# Reworking a Minibinder Against a DUF4325 Domain Protein from *Weissella*

The surface that the binder covers is a mixed one. Helices supply most of it, a few strand and loop residues fill in the rest, and greasy side chains sit close to charged ones. It belongs to a DUF4325 domain-containing protein from *Weissella*, and the binder is a minibinder of 80 residues built largely from helices. Every structure and binding outcome described here was computed, not measured, and would need testing at the bench.

Target sequence: METQKINISKKIDGKIAVTSDDAQIIFNIISKNIQKSIISELDFSDIETLTTSFLNEAIGNLYKVADGKTISELVKVDTQKINIPQYKTILKVIENARDKNGEY

Starting binder sequence: QDEKIPLKDVNFSKLFEEDDAALPLFVELYIKKSAKIKGKEEYTIKELKRLYKKAKKLYKVFLEDEDFDEETLNKEIEKN

The two are predicted to dock like this:
Amino acid sequence: METQKINISKKIDGKIAVTSDDAQIIFNIISKNIQKSIISELDFSDIETLTTSFLNEAIGNLYKVADGKTISELVKVDTQKINIPQYKTILKVIENARDKNGEY
Amino acid sequence: QDEKIPLKDVNFSKLFEEDDAALPLFVELYIKKSAKIKGKEEYTIKELKRLYKKAKKLYKVFLEDEDFDEETLNKEIEKN
């Protein structure tokens, strides 16, 4: 199965992951990869500011267009360079998005 | 079934397919940290399932307890 490593900082051209426009860039990349059955491995290592608003739009909103099983199989997070507070925040966003949207 | 698999080759969501949200991501973090602490790079399926059970018990506390930091996670891994 093919994997694409996605450096968030490079894709949004910055270290501040907060805006809706930047979140949409990431959402679109992941959505296209889901359609192609490509694993998106997200790399947050160069991100200095990461908000729940950004994560909800970039990742949480995936639950509006794909089921939870598909997302769990095709969306991964690089664990080598991520700090625990960021990782916990990402997991909370994913859990909350699944719970709020239900399974489709 | 005693064959060891390099940890980097494990697909955690497929290995534990009954769970579909962020749990496999947490299990991956737990197992990879256990591997680093213990200096182990290969696992059998039986060992991975045992570690999955241990990680699953910690998942809710990890998410919900704001004081659950990296030191706490390492302590839980060392208890094994």

On the target, Ile84, Tyr87, Leu91 and Ile94 offered nonpolar surface, with Lys88, Lys92, Glu95 and Arg98 among them. Ser72, Glu73 and Lys76 formed a more polar region. In the starting model, the binder's Ala22, Leu25, Leu29, Phe62 and Leu63 met the greasy part. Its Ser13 hydrogen-bonded to the backbone of target Ser72, its Asp20 paired with target Arg98, and its Tyr59 hydrogen-bonded to target Glu95. Each round below applied one or more replacements to the incumbent, the best design so far.

## 1. Ser13Thr/Phe62Ala

Consider Ser13Thr/Phe62Ala, which was predicted to worsen binding by a wide margin; the incumbent stayed. In helix 1, Thr13 kept the hydrogen bond to the backbone of target Ser72 and added contacts with Glu73 and Lys76. In helix 3, Phe62 had packed against target Ile84 and Lys88, and Ala62 kept only its backbone hydrogen bond to Lys88. The lost aromatic surface probably outweighed the gains, though the two replacements were not separated.

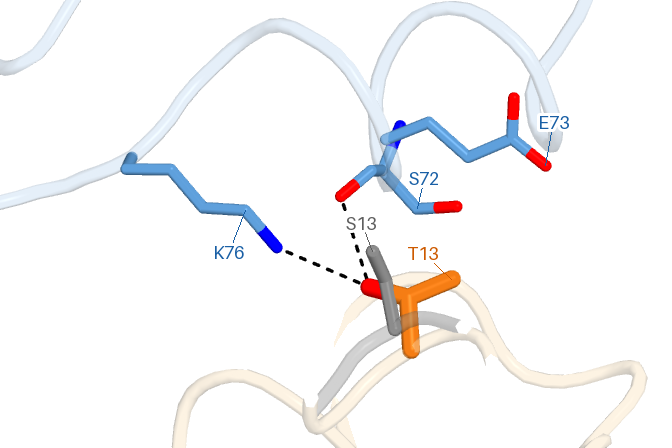
Ser13Thr on the binder, with the old side chain in gray, the new one in orange, and target residues Ser72, Glu73 and Lys76 in blue. In every panel, a dashed line is a polar contact in that particular model; the text counts only contacts that most of the models share.

## 2. Ser13Asp/Ala21Thr/Lys79Gln

Summed up in a word, Ser13Asp/Ala21Thr/Lys79Gln was predicted to be neutral, and the incumbent stayed. Asp13 hydrogen-bonded to target Ser72 and formed a salt bridge with target Arg98. At the start of helix 2, Ala21 had only grazed the target, while Thr21 made a backbone hydrogen bond to Arg98. Residue 79, in helix 4, touched nothing steadily before or after. Against these gains, the binder's Ala22 lost its packing on Ile94 and its Leu63 lost its packing on Leu91. New polar contacts may simply have offset lost nonpolar ones.

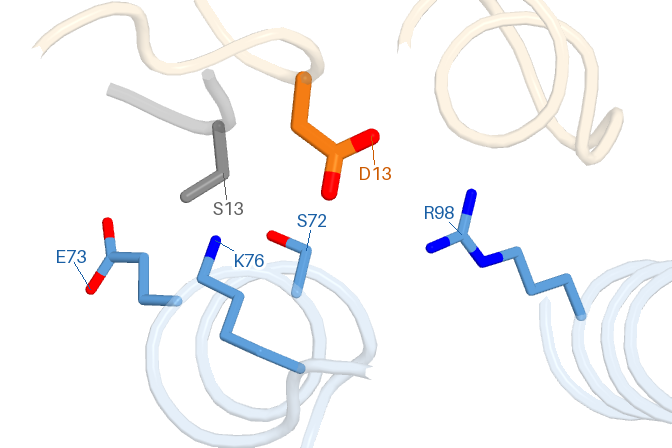
Ser13Asp on the binder, beside target residues Ser72, Glu73, Lys76 and Arg98.

## 3. Phe68Glu

Applied to the incumbent, Phe68Glu was predicted to be binding-neutral, so it was not carried forward. Phe68 sits in a loop, where its backbone had hydrogen-bonded to target Lys88. Glu68 lost that bond and made only light contact with Ile84 and Lys88. Elsewhere, the binder's Phe26 and Phe62 gained packing on target Leu91, while its Glu70 lost its packing on Ile84. A negative side chain near a lysine is at least compatible in charge, which may be why the change was tolerated.

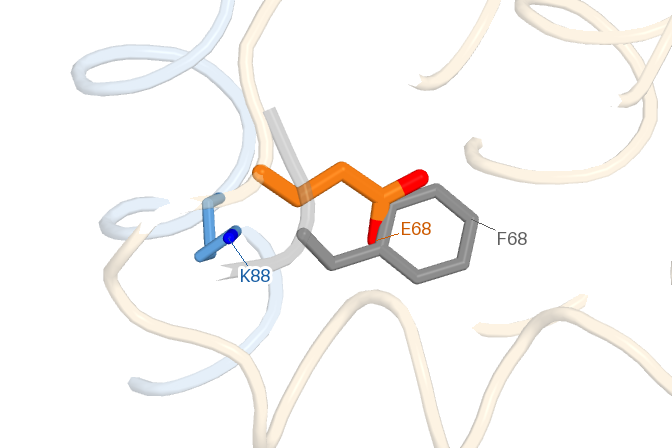
Phe68Glu on the binder, beside target residue Lys88.

## 4. Ala22Lys/Phe68Tyr/Glu70Lys

Consider Ala22Lys/Phe68Tyr/Glu70Lys, which was predicted to worsen binding severely; the incumbent stayed. Before the round, Ala22 in helix 2 packed on target Leu91 and Ile94, Phe68 used its backbone to reach Lys88, and Glu70 in helix 4 packed on Ile84. Afterward, the model no longer placed the binder reliably, so there were no new contacts to interpret. A long, charged lysine is a poor substitute for alanine beside leucine and isoleucine, which may have contributed, but the round cannot divide the blame.

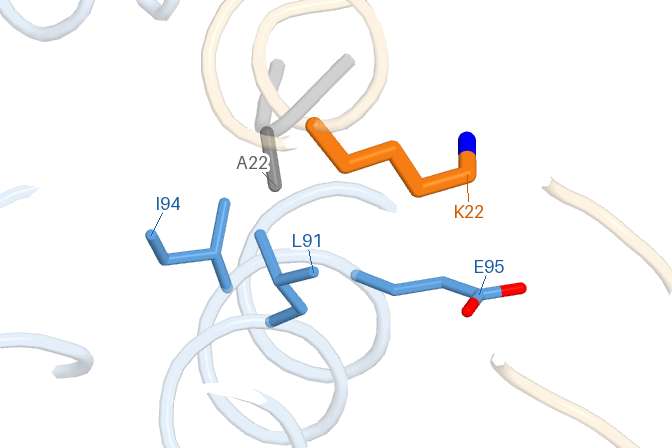
Ala22Lys on the binder, beside target residues Leu91, Ile94 and Glu95.

## 5. Leu73Glu

In a word, Leu73Glu was predicted to be worse, and by a large amount, so the incumbent stayed. Leu73, in helix 4, had made only slight contact with target Ile84. With Glu73 in its place, the predicted complex lost its dependable arrangement. The loss was out of proportion to so small a contact. One reasonable inference is that a negative charge was poorly tolerated where a nonpolar side chain had been.

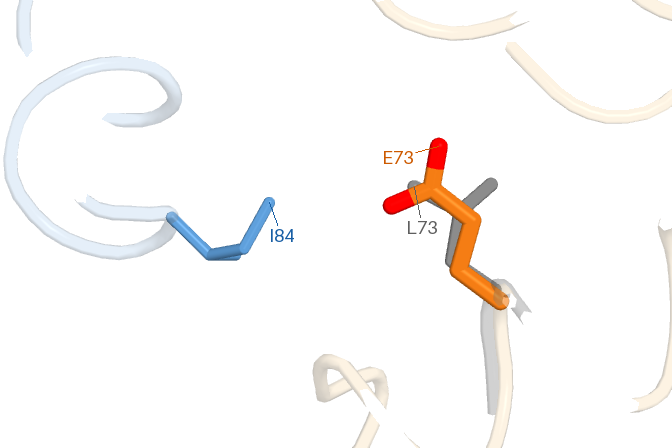
Leu73Glu on the binder, beside target residue Ile84.

## 6. Ser13Asn/Asp20Tyr/Leu63Gln

Applied to the incumbent, Ser13Asn/Asp20Tyr/Leu63Gln was predicted to disfavor binding strongly, and it was set aside. Asn13 reproduced the contacts of Ser13 with target Ser72. Tyr20, in the loop before helix 2, packed on target Arg98 and Tyr104 but gave up the salt bridge that Asp20 had made with Arg98. Gln63, in helix 3, hydrogen-bonded to Glu95 but lost Leu63's packing on Leu91 and its backbone hydrogen bond to Lys92. Losing both a charge pair and a greasy contact plausibly hurt, in shares that remain unknown.

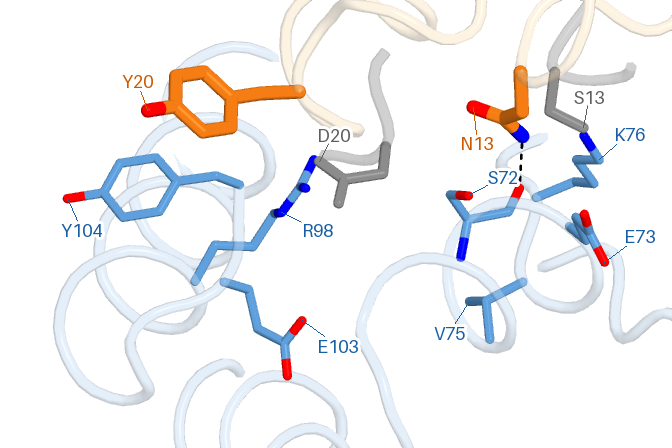
Ser13Asn and Asp20Tyr on the binder, beside target residues including Ser72, Glu73, Lys76, Arg98 and Tyr104.

## 7. Glu17Asn/Phe62Tyr/Glu70Arg

Consider Glu17Asn/Phe62Tyr/Glu70Arg, which was predicted to worsen binding greatly; the incumbent stayed. Asn17, in a loop, gained a hydrogen bond to target Lys69. Tyr62 kept all of Phe62's contacts with Ile84 and Lys88. Arg70 exchanged Glu70's packing on Ile84 for a hydrogen bond to the backbone of Ile82. The binder's Tyr59, itself unchanged, lost its contact with Glu95. These shifts do not account for so large a drop, and the round does not show which replacement caused it.

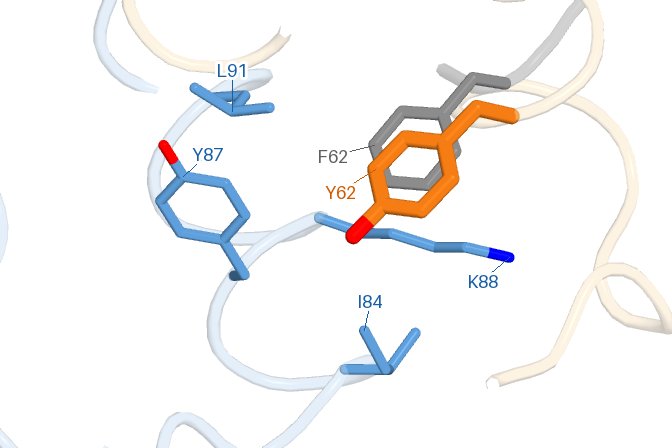
Phe62Tyr on the binder, beside target residues Ile84, Tyr87, Lys88 and Leu91.

## 8. Ser13Arg/Asp20Tyr/Ala22Phe

Summed up in a word, Ser13Arg/Asp20Tyr/Ala22Phe was predicted to be worse, again by a large margin, and the incumbent stayed. The positions had supplied a hydrogen bond to the backbone of target Ser72, a salt bridge with Arg98, and packing on Leu91 and Ile94. None of these could be traced afterward, because the model gave no trustworthy placement. All of the new side chains were bulkier than the old ones, so crowding is a plausible cause, though not an established one.

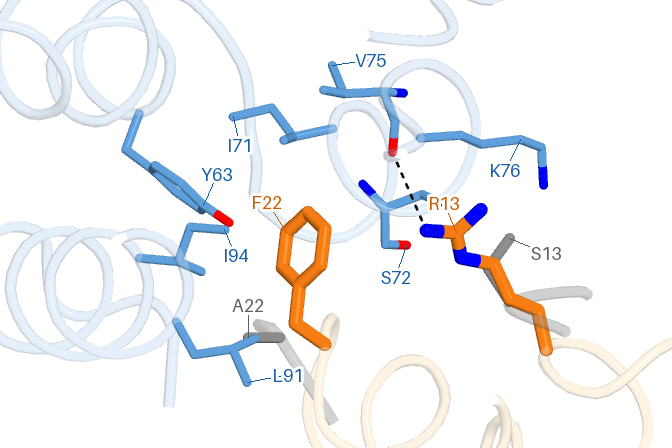
Ser13Arg and Ala22Phe on the binder, beside target residues including Ser72, Lys76, Leu91 and Ile94.

## 9. Phe26Ile

Applied to the incumbent, Phe26Ile was predicted to disfavor binding strongly, so Phe26 was kept. This helix 2 residue had touched target Tyr87 and Leu91 only lightly. Even so, with Ile26 the predicted binding arrangement became unreliable. Isoleucine is also nonpolar, so greasiness alone was evidently not enough; the size or aromatic character of phenylalanine may have mattered.

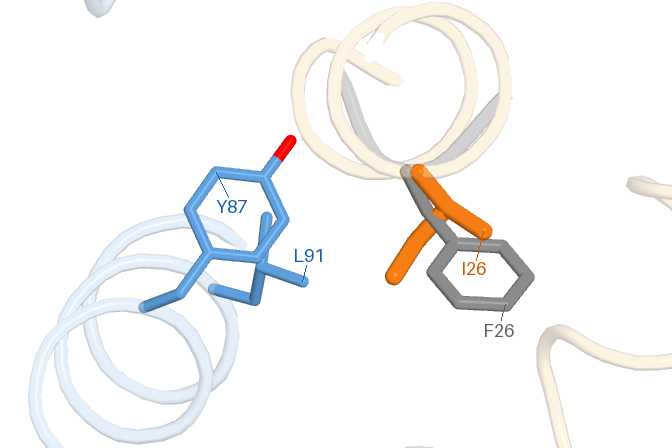
Phe26Ile on the binder, beside target residues Tyr87 and Leu91.

## 10. Lys54Leu/Tyr59Phe

Consider Lys54Leu/Tyr59Phe, which was predicted to leave binding about where it was; the incumbent stayed. Both positions lie in helix 3. Residue 54 had no steady contact with the target in either form. Tyr59 had hydrogen-bonded to target Glu95 and packed on it, whereas Phe59, lacking the hydroxyl, only brushed Leu91 and Glu95. The hydrogen bond therefore seemed dispensable in this pairing, perhaps because the aromatic ring remained.

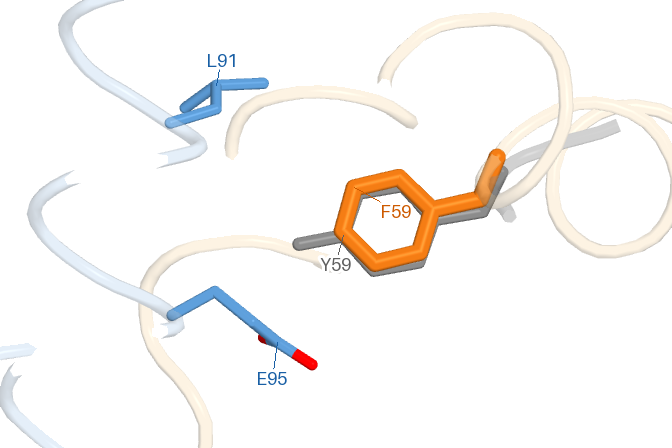
Tyr59Phe on the binder, beside target residues Leu91 and Glu95.

## 11. Ala21Thr

In a word, Ala21Thr was predicted to be neutral, and the incumbent stayed. Ala21 had lightly touched target Tyr63, Ser72 and Ile94; Thr21 lightly touched Glu95 and Arg98 instead. Nearby, the binder's Glu17 gained a salt bridge with Lys69, and Asp20 gained a backbone hydrogen bond to Arg98. Those additions brought no predicted benefit, and the contacts do not say why.

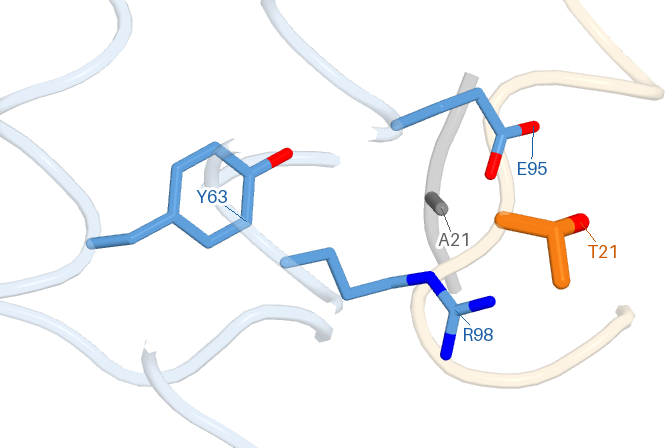
Ala21Thr on the binder, beside target residues Tyr63, Glu95 and Arg98.

## 12. Ser13Ala/Glu28Asn/Lys53Phe

Applied to the incumbent, Ser13Ala/Glu28Asn/Lys53Phe was predicted to favor binding, and all of it was carried forward as the new incumbent. Ala13 gave up the side-chain hydrogen bond to the backbone of target Ser72 but packed on Ser72 and Glu73. Asn28, in helix 2, lightly touched Val77 and Thr79 where Glu28 had touched Lys76. Phe53, in helix 3, had no steady target contact, like the lysine before it. The binder's Asn11 gained hydrogen bonds to the backbone of Glu73 and to Lys76, which may have made up for the one lost. The credit belongs to the set.

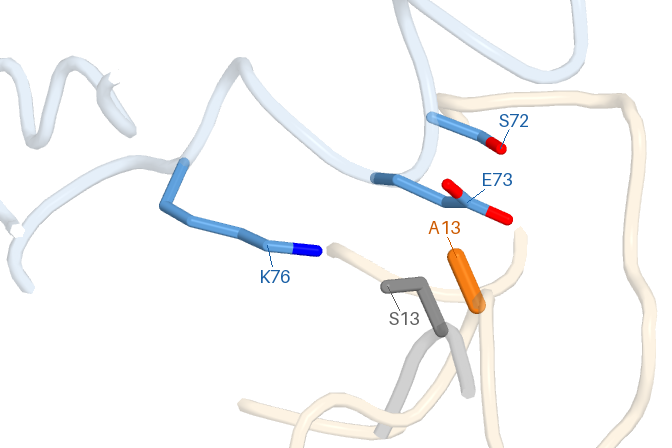
Ser13Ala on the binder, beside target residues Ser72, Glu73 and Lys76.

## 13. Glu70Gln

Consider Glu70Gln, which was predicted to leave binding essentially unchanged; the incumbent stayed. In the incumbent, Glu70 only skimmed target Ile84, while Gln70 packed against it. Glutamine is similar in size but uncharged, so the negative charge here was probably not essential.

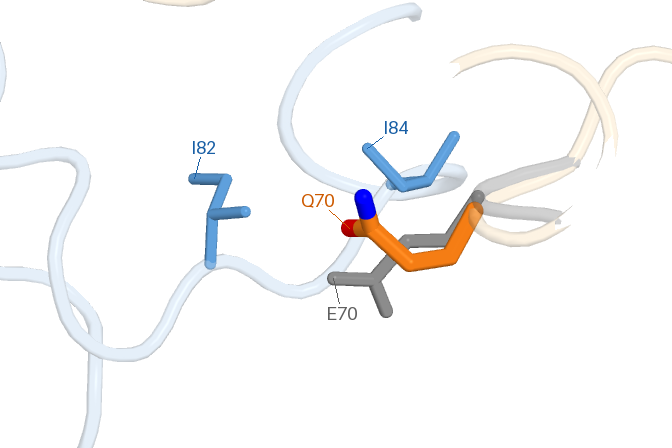
Glu70Gln on the binder, beside target residues Ile82 and Ile84.

## 14. Ala13Ser/Glu17Gly

Summed up in a word, Ala13Ser/Glu17Gly was predicted to be neutral, and the incumbent kept Ala13 and Glu17. Ser13 restored the hydrogen bond to the backbone of target Ser72, added others to the side chains of Ser72 and Lys76, and kept the packing on Ser72 and Glu73. Gly17 lost Glu17's light touch on Lys69. The extra hydrogen bonds earned no predicted advantage, although a cost from Gly17 could have masked one.

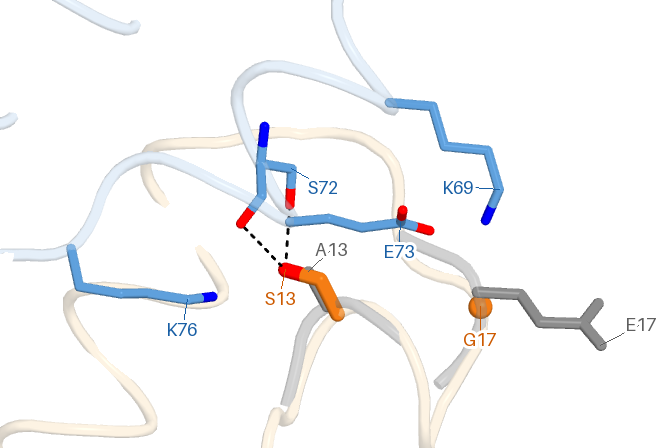
Ala13Ser and Glu17Gly on the binder, beside target residues Lys69, Ser72, Glu73 and Lys76.

## 15. Tyr59Asn

Applied to the incumbent, Tyr59Asn was predicted to disfavor binding strongly, so Tyr59 was kept. Tyr59 had hydrogen-bonded to target Glu95, and Asn59 made no steady contact. The salt bridge with Arg98 passed from the binder's Asp20 to its Asp19. Because Phe59 had been tolerated in round 10, the likelier loss here was the aromatic ring, not the hydroxyl.

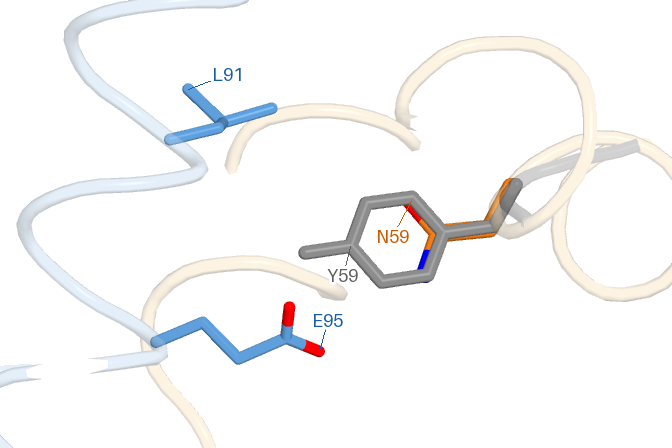
Tyr59Asn on the binder, beside target residues Leu91 and Glu95.

## 16. Leu29Phe/Phe62Ile

Consider Leu29Phe/Phe62Ile, which was predicted to worsen binding greatly; the incumbent stayed. Leu29, in helix 2, had packed on target Thr79 and Tyr87, and Phe62 on Ile84, Tyr87 and Lys88. After the round, the model could not settle on a binding arrangement. Both replacements were nonpolar, so side-chain size and shape probably mattered, but either one could have been responsible.

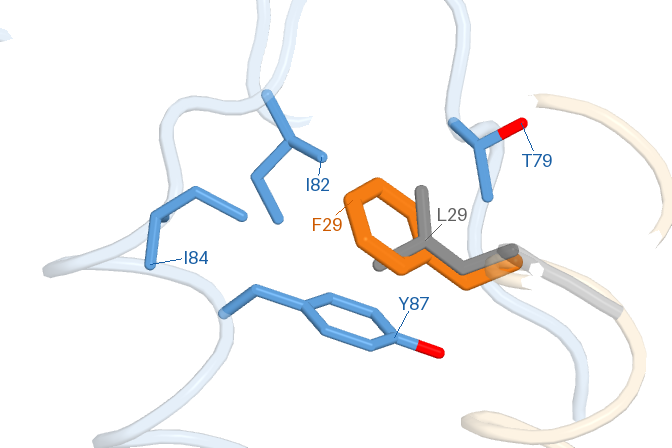
Leu29Phe on the binder, beside target residues Thr79, Ile82, Ile84 and Tyr87.

## 17. Lys32Tyr

In a word, Lys32Tyr was predicted to be better, and it was carried forward as the new incumbent. Residue 32, in helix 2, touched target Thr79 only lightly as either lysine or tyrosine. Around it, the binder's Ala22 gained packing on Glu95, Leu25 gained packing on Tyr87, and Asp19 formed a backbone-to-backbone hydrogen bond with Lys69. Other contacts were lost, including Glu18's backbone hydrogen bond to Ser72 and Phe62's packing on Tyr87. The gain belongs to this single replacement, but the mixed contacts do not explain it.

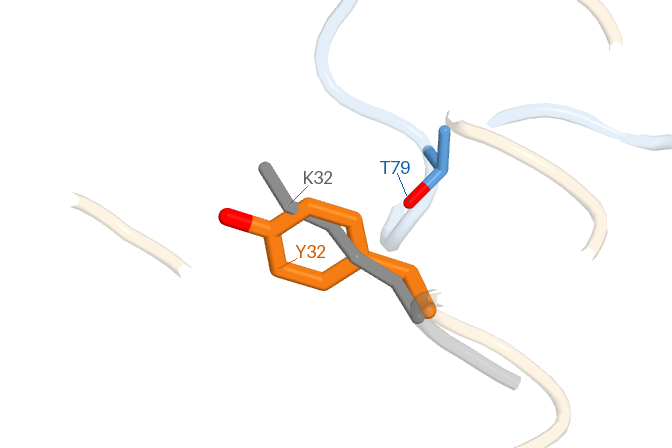
Lys32Tyr on the binder, beside target residue Thr79.

## 18. Phe12Leu/Pro24Met

Applied to the incumbent, Phe12Leu/Pro24Met was predicted to favor binding, and both replacements were carried forward. Residue 12, in helix 1, had no steady target contact before or after. Met24, in helix 2, lightly touched target Ser72, which Pro24 had not. The binder's Asp19 gained a salt bridge with Arg98, and Glu18 regained its backbone hydrogen bond to Ser72. Phe26's packing on Leu91 and Tyr59's hydrogen bond to Glu95 were lost. The new pairing of opposite charges may have helped, but the replacements were not tested apart.

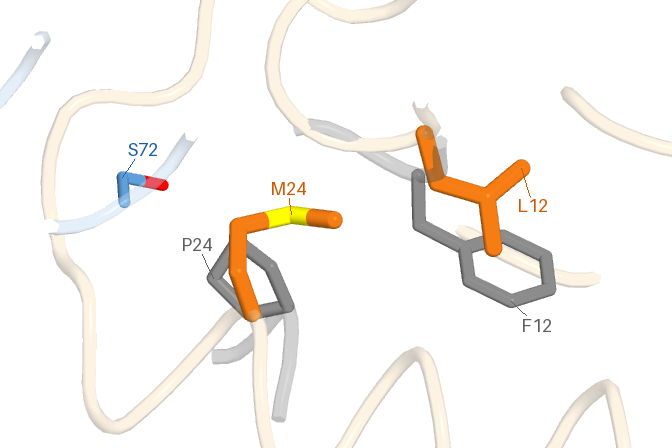
Phe12Leu and Pro24Met on the binder, beside target residue Ser72.

## The Final Design

The design from round 18 was the overall best. It combined Phe12Leu, Ser13Ala, Pro24Met, Glu28Asn, Lys32Tyr and Lys53Phe, and it was predicted to bind far better than the starting design.

Final binder sequence: QDEKIPLKDVNLAKLFEEDDAALMLFVNLYIYKSAKIKGKEEYTIKELKRLYFKAKKLYKVFLEDEDFDEETLNKEIEKN

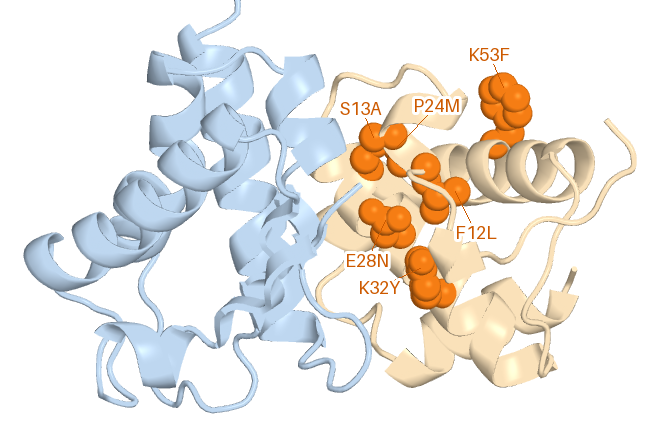
The whole final complex, with the target in pale blue, the binder in pale orange, and the side chains that differ from the start as orange spheres.

## What This Target Wants from a Binder

The predictions favor a nonpolar center. In the final model, the binder's Leu25, Leu29, Phe62 and Leu63 cover target Lys76, Val77, Thr79, Ile84, Tyr87, Lys88 and Leu91, and small Ala22 fits against Leu91, Ile94 and Glu95. Rounds that changed Ala22, Leu29, Phe62 or Leu63 were all predicted to be much worse, but always with other replacements present, so the case for each residue is suggestive only.

The evidence is cleaner where one replacement stood alone. Phe26Ile, Leu73Glu and Tyr59Asn each brought a large predicted loss, although the first two residues touched the target only lightly. The predictions favor phenylalanine at 26, a nonpolar residue at 73 and an aromatic one at 59.

Near target Arg98, they favor acidic side chains, as at Asp19 and Asp20. Tyr20 appeared only in rounds with large predicted losses, though never alone. Beside Ser72 and Glu73, position 13 suits a small residue: alanine and serine both served, and aspartate was tolerated, while arginine appeared only in a failed combination.

Some positions were more forgiving. Thr21, Glu68 and Gln70 were each predicted to be neutral on their own, whereas lysine and arginine at 70 appeared only in rounds that fared badly. Tyr32 brought a predicted gain with hardly any direct contact, a reminder that contacts alone do not explain every result. What the predictions advise against is disturbing the nonpolar center, placing charge at 73, or giving up the aromatic residues at 26 and 59.